# A nanobody against the HMA domain-containing protein of Ricinus communis

A helical lysine is the most distinctive residue of this site on the HMA domain-containing protein of Ricinus communis. It offers both a charged tip and a long aliphatic stem, and every CDR of the starting nanobody reaches it. All structures and binding outcomes here come from computation, and none has been measured.

Target sequence: MDKVTLHIDGMACGGCAATVQKVLSGIEGVADAQVSHQTASAEITYDASKVQPATLASAVTQAGYPAK

Starting nanobody: EVQLVESGGGLVQPGGSLRLSCAASDYTSDDYAIGWYRQAPGKGREFVAAIVLGDFTFYADSVKGRFTISRDNSKNTVYLQMNSLRAEDTAVYYCAAKDLLNPSKYYWGQGTQVTVSS

The predicted pose of the binder on its target:
């Protein structure tokens, strides 16, 4: 399993972070997502054969939270 | 415990359509991603589509533009609309619930057969 940290804009509170965590956790190949609005980041554990970091960032951005 | 019941499988000609349904008898929250996986004879189970929070959808590249996943909250049912079906779509299709708070935990339905043949 690989790990990546995404920077995520637009999370104003814990509720936004919970939404982002659920979106990331629902992506095939993601085994864990720990999201913090305080640090504006997510730490994601994923299977690189199933998903790539660019796909994770795109999913969060499409959910309304610009990510890179 | 989440229980899942698939329906809507069958035999269809290439280019045809089918709509699969997954009824969750104990689905009560947005703590699960509901999705579809498929397994062709002699192959591993592969991801097809998933829906999170009723709004966020994900698709395998092989089905993008042909399949649409959706949720009807009043019926506790998730649908997979499959259009432009091809022989390579022939498989047993499984509904699955992925625990979003423990994303390694899955609940599985019994599977429904989809056969695309002339």
């Amino acid at each position: 399993m690989d790990k990546v940290t995404l920077h995520i804009d637009g999370m104003a509170c814990g509720g936004c972070a919970a939404t982002v965590q659920k979106v990331l956790s629902g992506i095939e190949g993601v085994a864990d997502a720990q999201v913090s609005h305080q640090t504006a980041s997510a730490e994601i554990t994923y299977d690189a054969s199933k998903v790539q970091p660019a796909t994770l960032a795109s999913a969060v951005t499409q959910a309304g939270y610009p990510a890179k | 415990e989440v229980q899942l019941v698939e329906s809507g499988g069958g035999l269809v000609q290439p280019g045809g359509s089918l709509r699969l349904s997954c009824a969750a008898s104990d689905y009560t929250s947005d703590d699960y991603a509901i999705g579809w996986y498929r397994q062709a004879p002699g192959k591993g189970r592969e991801f097809v589509a998933a829906i999170v929070l009723g709004d966020f959808t994900f698709y395998a590249d092989s089905v993008k533009g042909r399949f649409t996943i959706s949720r009807d909250n009043s019926k506790n049912t998730v649908y997979l609309q499959m259009n432009s079906l091809r022989a390579e779509d022939t498989a047993v299709y499984y509904c699955a619930a992925k625990d979003l708070l423990n994303p390694s935990k899955y609940y599985w339905g019994q599977g429904t057969q989809v056969t695309v043949s002339s």

Numbering runs sequentially along each chain, without an antibody scheme. The lysine is target K22, which forms a salt bridge with binder D31, hydrogen-bonds to the backbone of binder D30, and lies against binder V52, L53 and L100. Binder F56 and F58 cover a hydrophobic patch made of target V23, I27, A59 and A63. In the loop after the lysine's helix, target E28 meets the nanobody's framework residues Y37 and F47, while binder K98 hydrogen-bonds to the backbone of target S25, I27 and V30.

Every mutation is in the nanobody, and each mutant is built on the best design so far and compared with it.

## CDR2 and CDR3 around the lysine

G54→P replaces a CDR2 glycine that has no stable contact with the target. The mutant is predicted to bind far more weakly than the starting design. Proline finds no lasting contact either, and its neighbours V52 and L53 both come off target K22. Its ring probably restricts the backbone in a way that displaces the residues doing the packing.

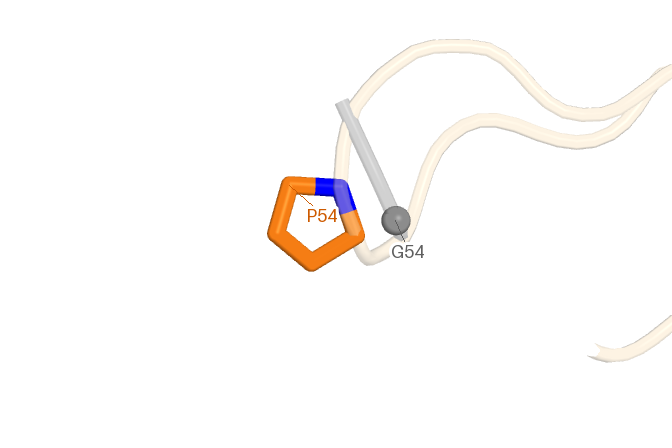
G54→P, with no target residue near enough to draw; in the close-ups the old side chain is gray, the new one orange and target residues blue. These views use one predicted model apiece and draw its polar contacts as dashes; the text goes by what most predictions agree on, which may be fewer bonds.

L100→W enlarges a CDR3 leucine that rests on target K22 and S25 and hydrogen-bonds through its backbone to target Q21. This is expected to reduce affinity sharply. The complex can no longer be modelled with confidence, so there are no new contacts to read, though the indole may simply be too large for the space.

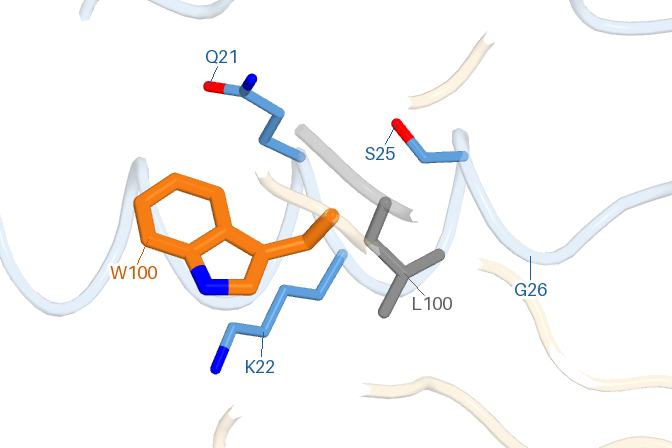
L100→W beside target Q21, K22, S25 and G26.

L100→Q puts a polar side chain of roughly similar size in place of that leucine on target K22 and S25. The mutant is far inferior by the score. It has no reliable placement on the target; an amide is plausibly a poor partner for the lysine's hydrocarbon stem.

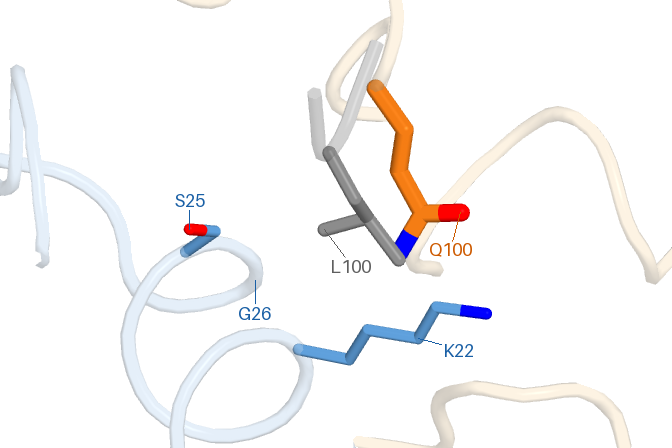
L100→Q with target K22, S25 and G26.

## The rim along the target's loop and strand

S104→R lengthens a CDR3 serine that only grazes A31, on a target strand. The mutation is expected to enhance affinity, and it is carried forward in the best design so far. Arginine lies against target A31, suggesting that its long side chain spans a gap that serine leaves open.

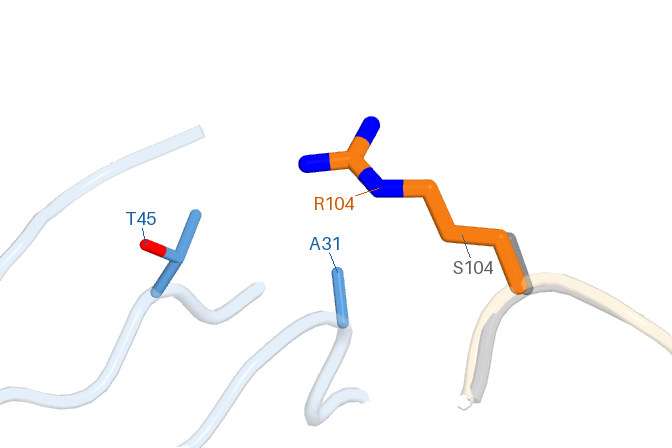
S104→R near target A31 and T45.

Y106→R changes a CDR3 tyrosine in marginal contact with target E28. This mutant is predicted to bind more weakly than the design with R104 alone. The arginine does form a salt bridge with target E28, and binder F58 picks up contact with target A59, so the contacts do not explain the loss. One possibility is that an exposed ion pair fails to repay the cost of desolvating and ordering its partners.

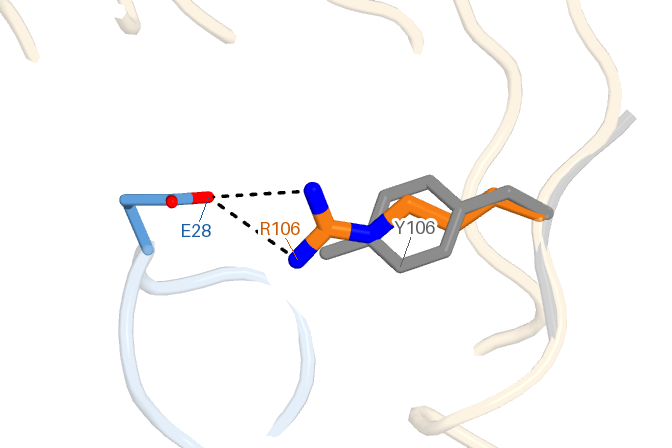
Y106→R and target E28.

A33→T adds a branch to a CDR1 alanine that just brushes target G26. The result is expected to be a much weaker binder. Threonine engages that glycine no more than alanine does, and binder V52 loses target K22. The extra bulk may disturb the way CDR1 and CDR2 sit together.

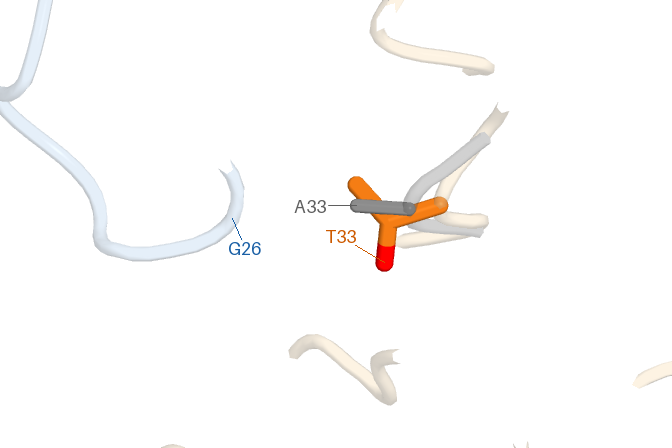
A33→T next to target G26.

Y106→F removes the hydroxyl from the tyrosine that skims target E28. Predicted affinity is essentially unchanged, and tyrosine stays. Phenylalanine makes no persistent target contact, while binder F56 gains one with target T19. The hydroxyl appears to contribute little, and the contrast with arginine suggests that an aromatic ring suits this position for reasons other than direct contact.

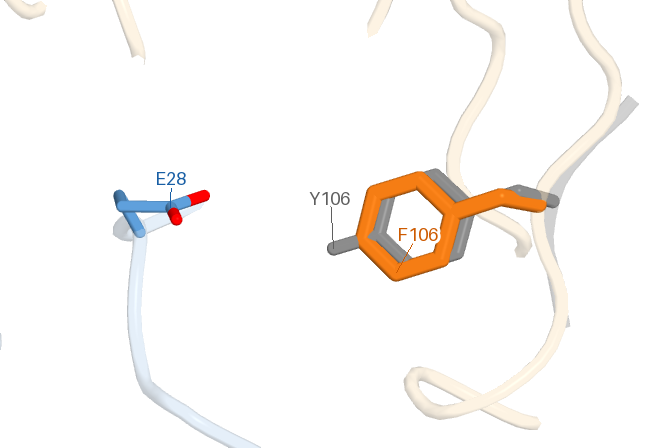
Y106→F with target E28.

## The face of the lysine's helix

L100→Y replaces the leucine lying on target K22 and S25, whose backbone in the best design so far hydrogen-bonds to both Q21 and S25 of the target. The mutant is predicted to bind much more weakly. Tyrosine keeps those contacts and adds target G26. Elsewhere, binder F56 reaches target Q62, binder F58 meets target A59, and binder Y106 hydrogen-bonds to target E28, but binder V52 leaves the lysine. The ring may shift the nanobody, gaining peripheral contacts at the expense of the central fit.

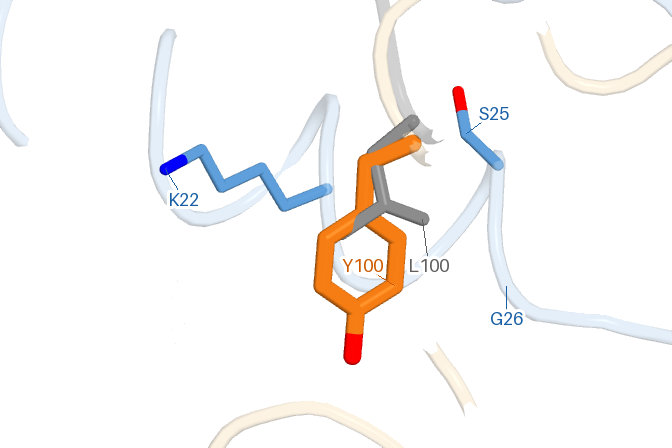
L100→Y against target K22, S25 and G26.

L53→Y puts an aromatic ring where a CDR2 leucine leans on target K22. A large reduction in affinity is expected. Tyrosine touches both T19 and K22 of the target, yet binder V52 again loses the lysine, perhaps crowded away by its larger neighbour.

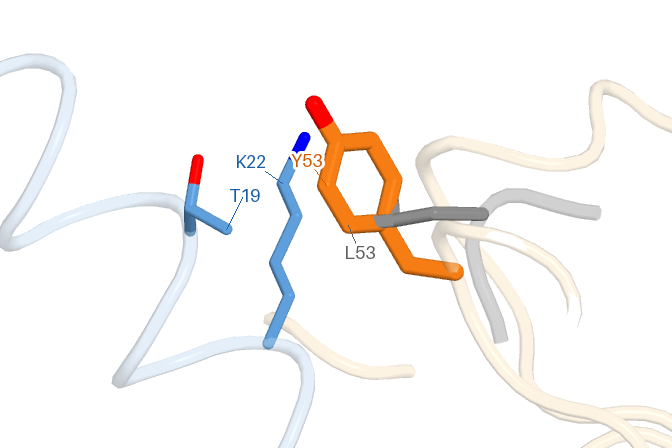
L53→Y beside target T19 and K22.

L100→Q, now in the presence of R104, again replaces the leucine covering target K22 and S25. By the score it is far inferior to the best design so far. As before, no trustworthy bound arrangement emerges, so the added contact at the rim apparently cannot make up for losing this leucine.

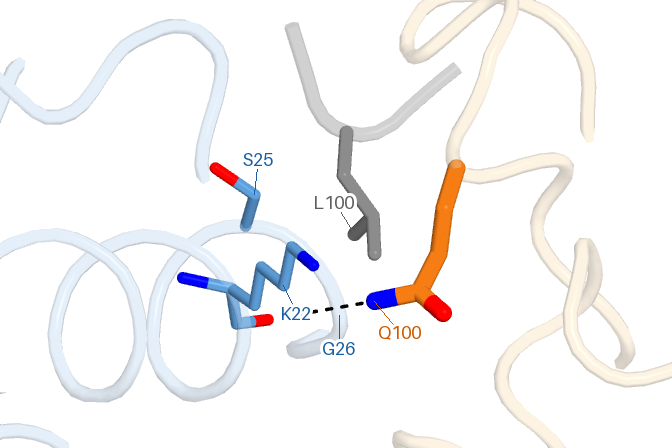
L100→Q shown with target K22, S25 and G26.

L100→F offers a purely hydrophobic ring in place of the leucine on target K22 and S25. The mutant is expected to be a far weaker binder. Phenylalanine keeps the backbone hydrogen bond to target Q21 and still touches the lysine, but loses target S25, and the salt bridge from binder D31 to target K22 disappears. Binder F58 and Y106 gain contacts with target A59 and E28, respectively. Hydrophobicity alone does not seem to be enough here.

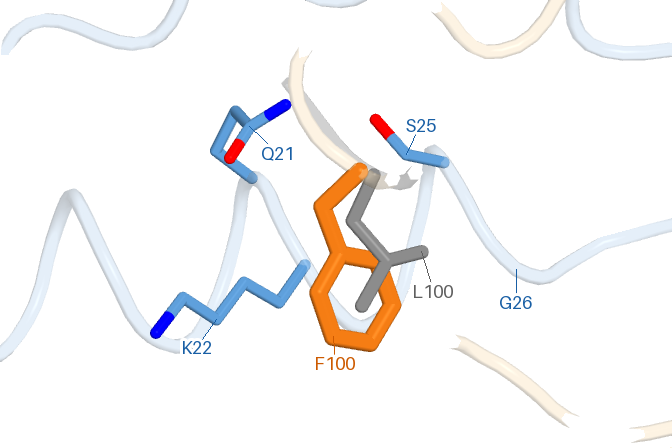
L100→F among target Q21, K22, S25 and G26.

L100→P alters the main chain as well as the side chain, at a residue whose backbone bonds to target Q21 and S25. It is expected to reduce affinity greatly. The modelled complex is too uncertain to interpret, but proline lacks an amide hydrogen and constrains the loop, and either property could spoil that backbone pairing.

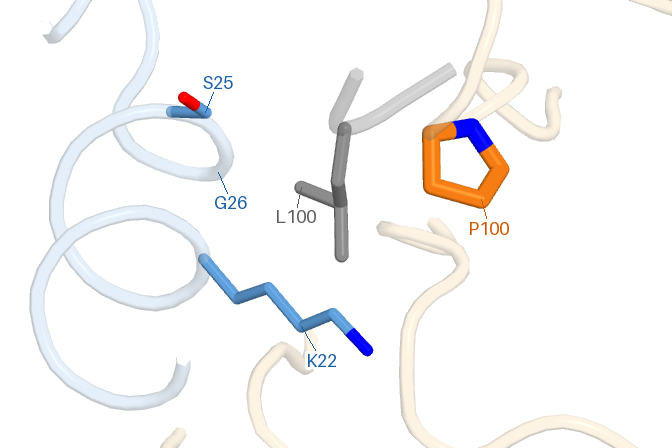
L100→P, laid onto the earlier design's pose, with target K22, S25 and G26.

L100→I keeps the size and hydrophobicity of the side chain against target K22 and S25, moving only its branch point. The mutant is predicted to bind far more weakly. Isoleucine retains only the packing against the lysine: the backbone hydrogen bonds go, as does the salt bridge from binder D31. New contacts from binder A33, F58 and Y106 to target G26, A59 and E28, respectively, do not compensate. A branch next to the main chain probably keeps the loop from settling onto the helix, which points to leucine's particular shape as the requirement.

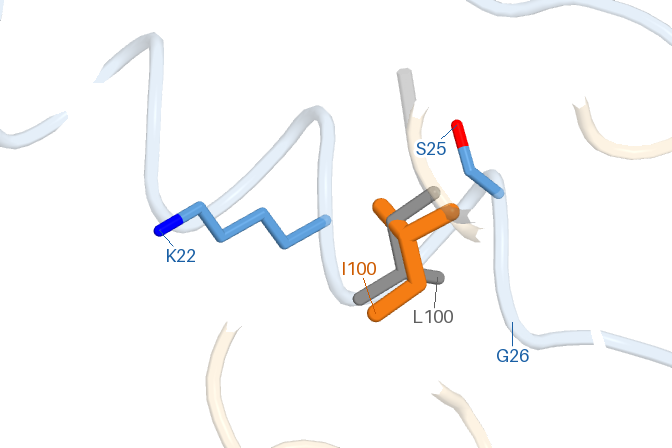
L100→I alongside target K22, S25 and G26.

## CDR2 at the hydrophobic patch and the helix end

F56→I exchanges the CDR2 ring that spans target V23 and A63 for a smaller, branched side chain. This mutant is inferior by the score. Isoleucine only just reaches target V23 and misses A63, and binder V52 slips off target K22. The patch seems to need the reach and broad face of the ring.

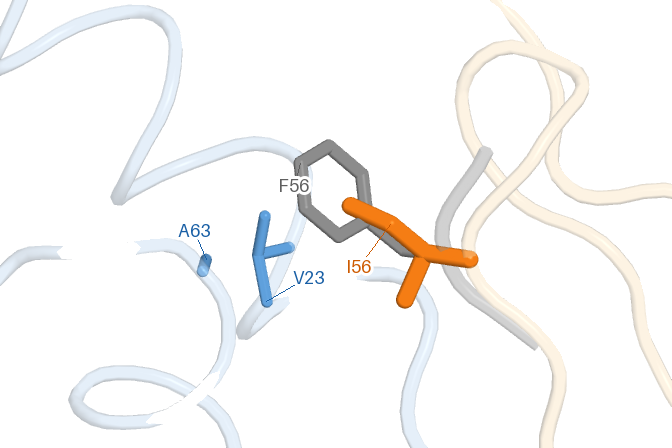
F56→I with target V23 and A63.

A50→N introduces an amide at a CDR2 alanine that scarcely contacts target G26. The mutant is predicted to bind more tightly and becomes the best design so far, carrying A50→N + S104→R. Asparagine hydrogen-bonds to the backbone of target G26; binder V52 gives up its contact with that glycine, and binder L53 gains target T19. Carbonyls at the C-terminal end of a helix lack their usual helical partners, and glycine leaves the backbone accessible, which probably explains why a short polar side chain suits this spot.

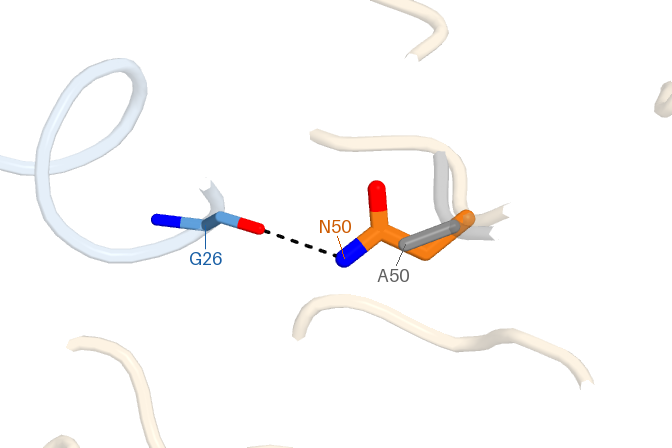
A50→N beside target G26.

## The leucines flanking the lysine

L53→S shortens the CDR2 leucine that now lies across target T19 and K22. The mutation is expected to reduce affinity substantially. Serine holds no steady contact, and binder V52 loses the lysine too, although binder F58 gains target G26. Taken with the tyrosine mutant, this suggests that position 53 needs a medium-sized hydrophobic side chain, both to cover the lysine and to keep V52 in place.

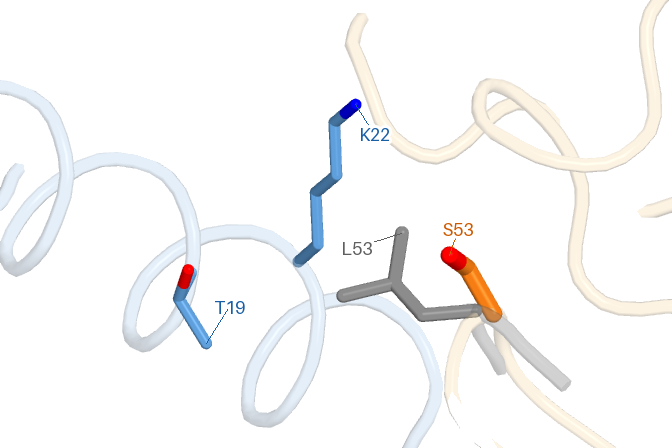
L53→S near target T19 and K22.

L100→F, this time on the design with N50 and R104, replaces the leucine seated on target K22 and S25. The mutant is expected to be a much weaker binder. Here phenylalanine preserves the leucine's contacts and adds target G26, which binder V52 and K98 also reach, while binder Y106 hydrogen-bonds to target E28. Target K22, however, loses both its salt bridge with binder D31 and its packing with binder V52. The ring's cost probably lies in upsetting the lysine's other partners.

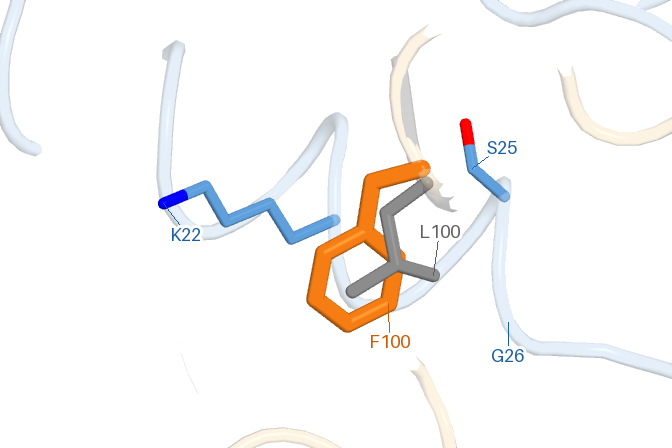
L100→F next to target K22, S25 and G26.

## The interface as a whole

The best design overall is A50→N + S104→R. It is predicted to bind far more tightly than the starting nanobody, and its interface is modelled with confidence. In this model binder R104 also hydrogen-bonds to the backbone of target A31, so both retained mutations engage the target's main chain.

Final nanobody: EVQLVESGGGLVQPGGSLRLSCAASDYTSDDYAIGWYRQAPGKGREFVANIVLGDFTFYADSVKGRFTISRDNSKNTVYLQMNSLRAEDTAVYYCAAKDLLNPRKYYWGQGTQVTVSS

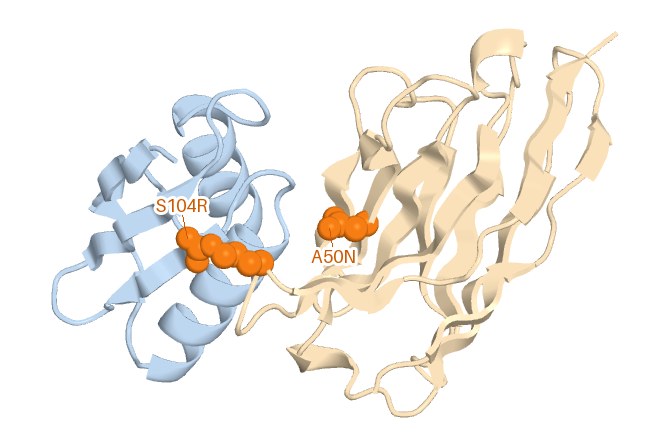
The whole final complex, with the target pale blue, the binder pale orange and the side chains that differ from the start as orange spheres.

The predictions favor a binder that encloses target K22, with an acidic D31 at its charge, the D30 backbone as a hydrogen-bond partner, and aliphatic V52, L53 and L100 along its stem. Leucine is preferred over every alternative tried at binder positions 53 and 100, and the backbone at 100 should remain free to pair with target Q21 and S25. Around this centre, aromatic F56 and F58 of the binder cover the hydrophobic patch, Y37 and F47 hold target E28, and K98 bonds to the backbone of the helix end and loop, although of these only F56 is tested by mutation.

The predicted gains come where a small residue hardly reaches the target and a longer polar one can meet exposed backbone: asparagine at binder position 50 for target G26, and arginine at 104 for target A31. The predictions disfavor proline at binder positions 54 and 100, threonine at 33, and trading the rings at 56 and 106 for isoleucine and arginine, respectively. Above all, they disfavor changes that pull binder D31 or V52 away from target K22, even when new contacts appear elsewhere.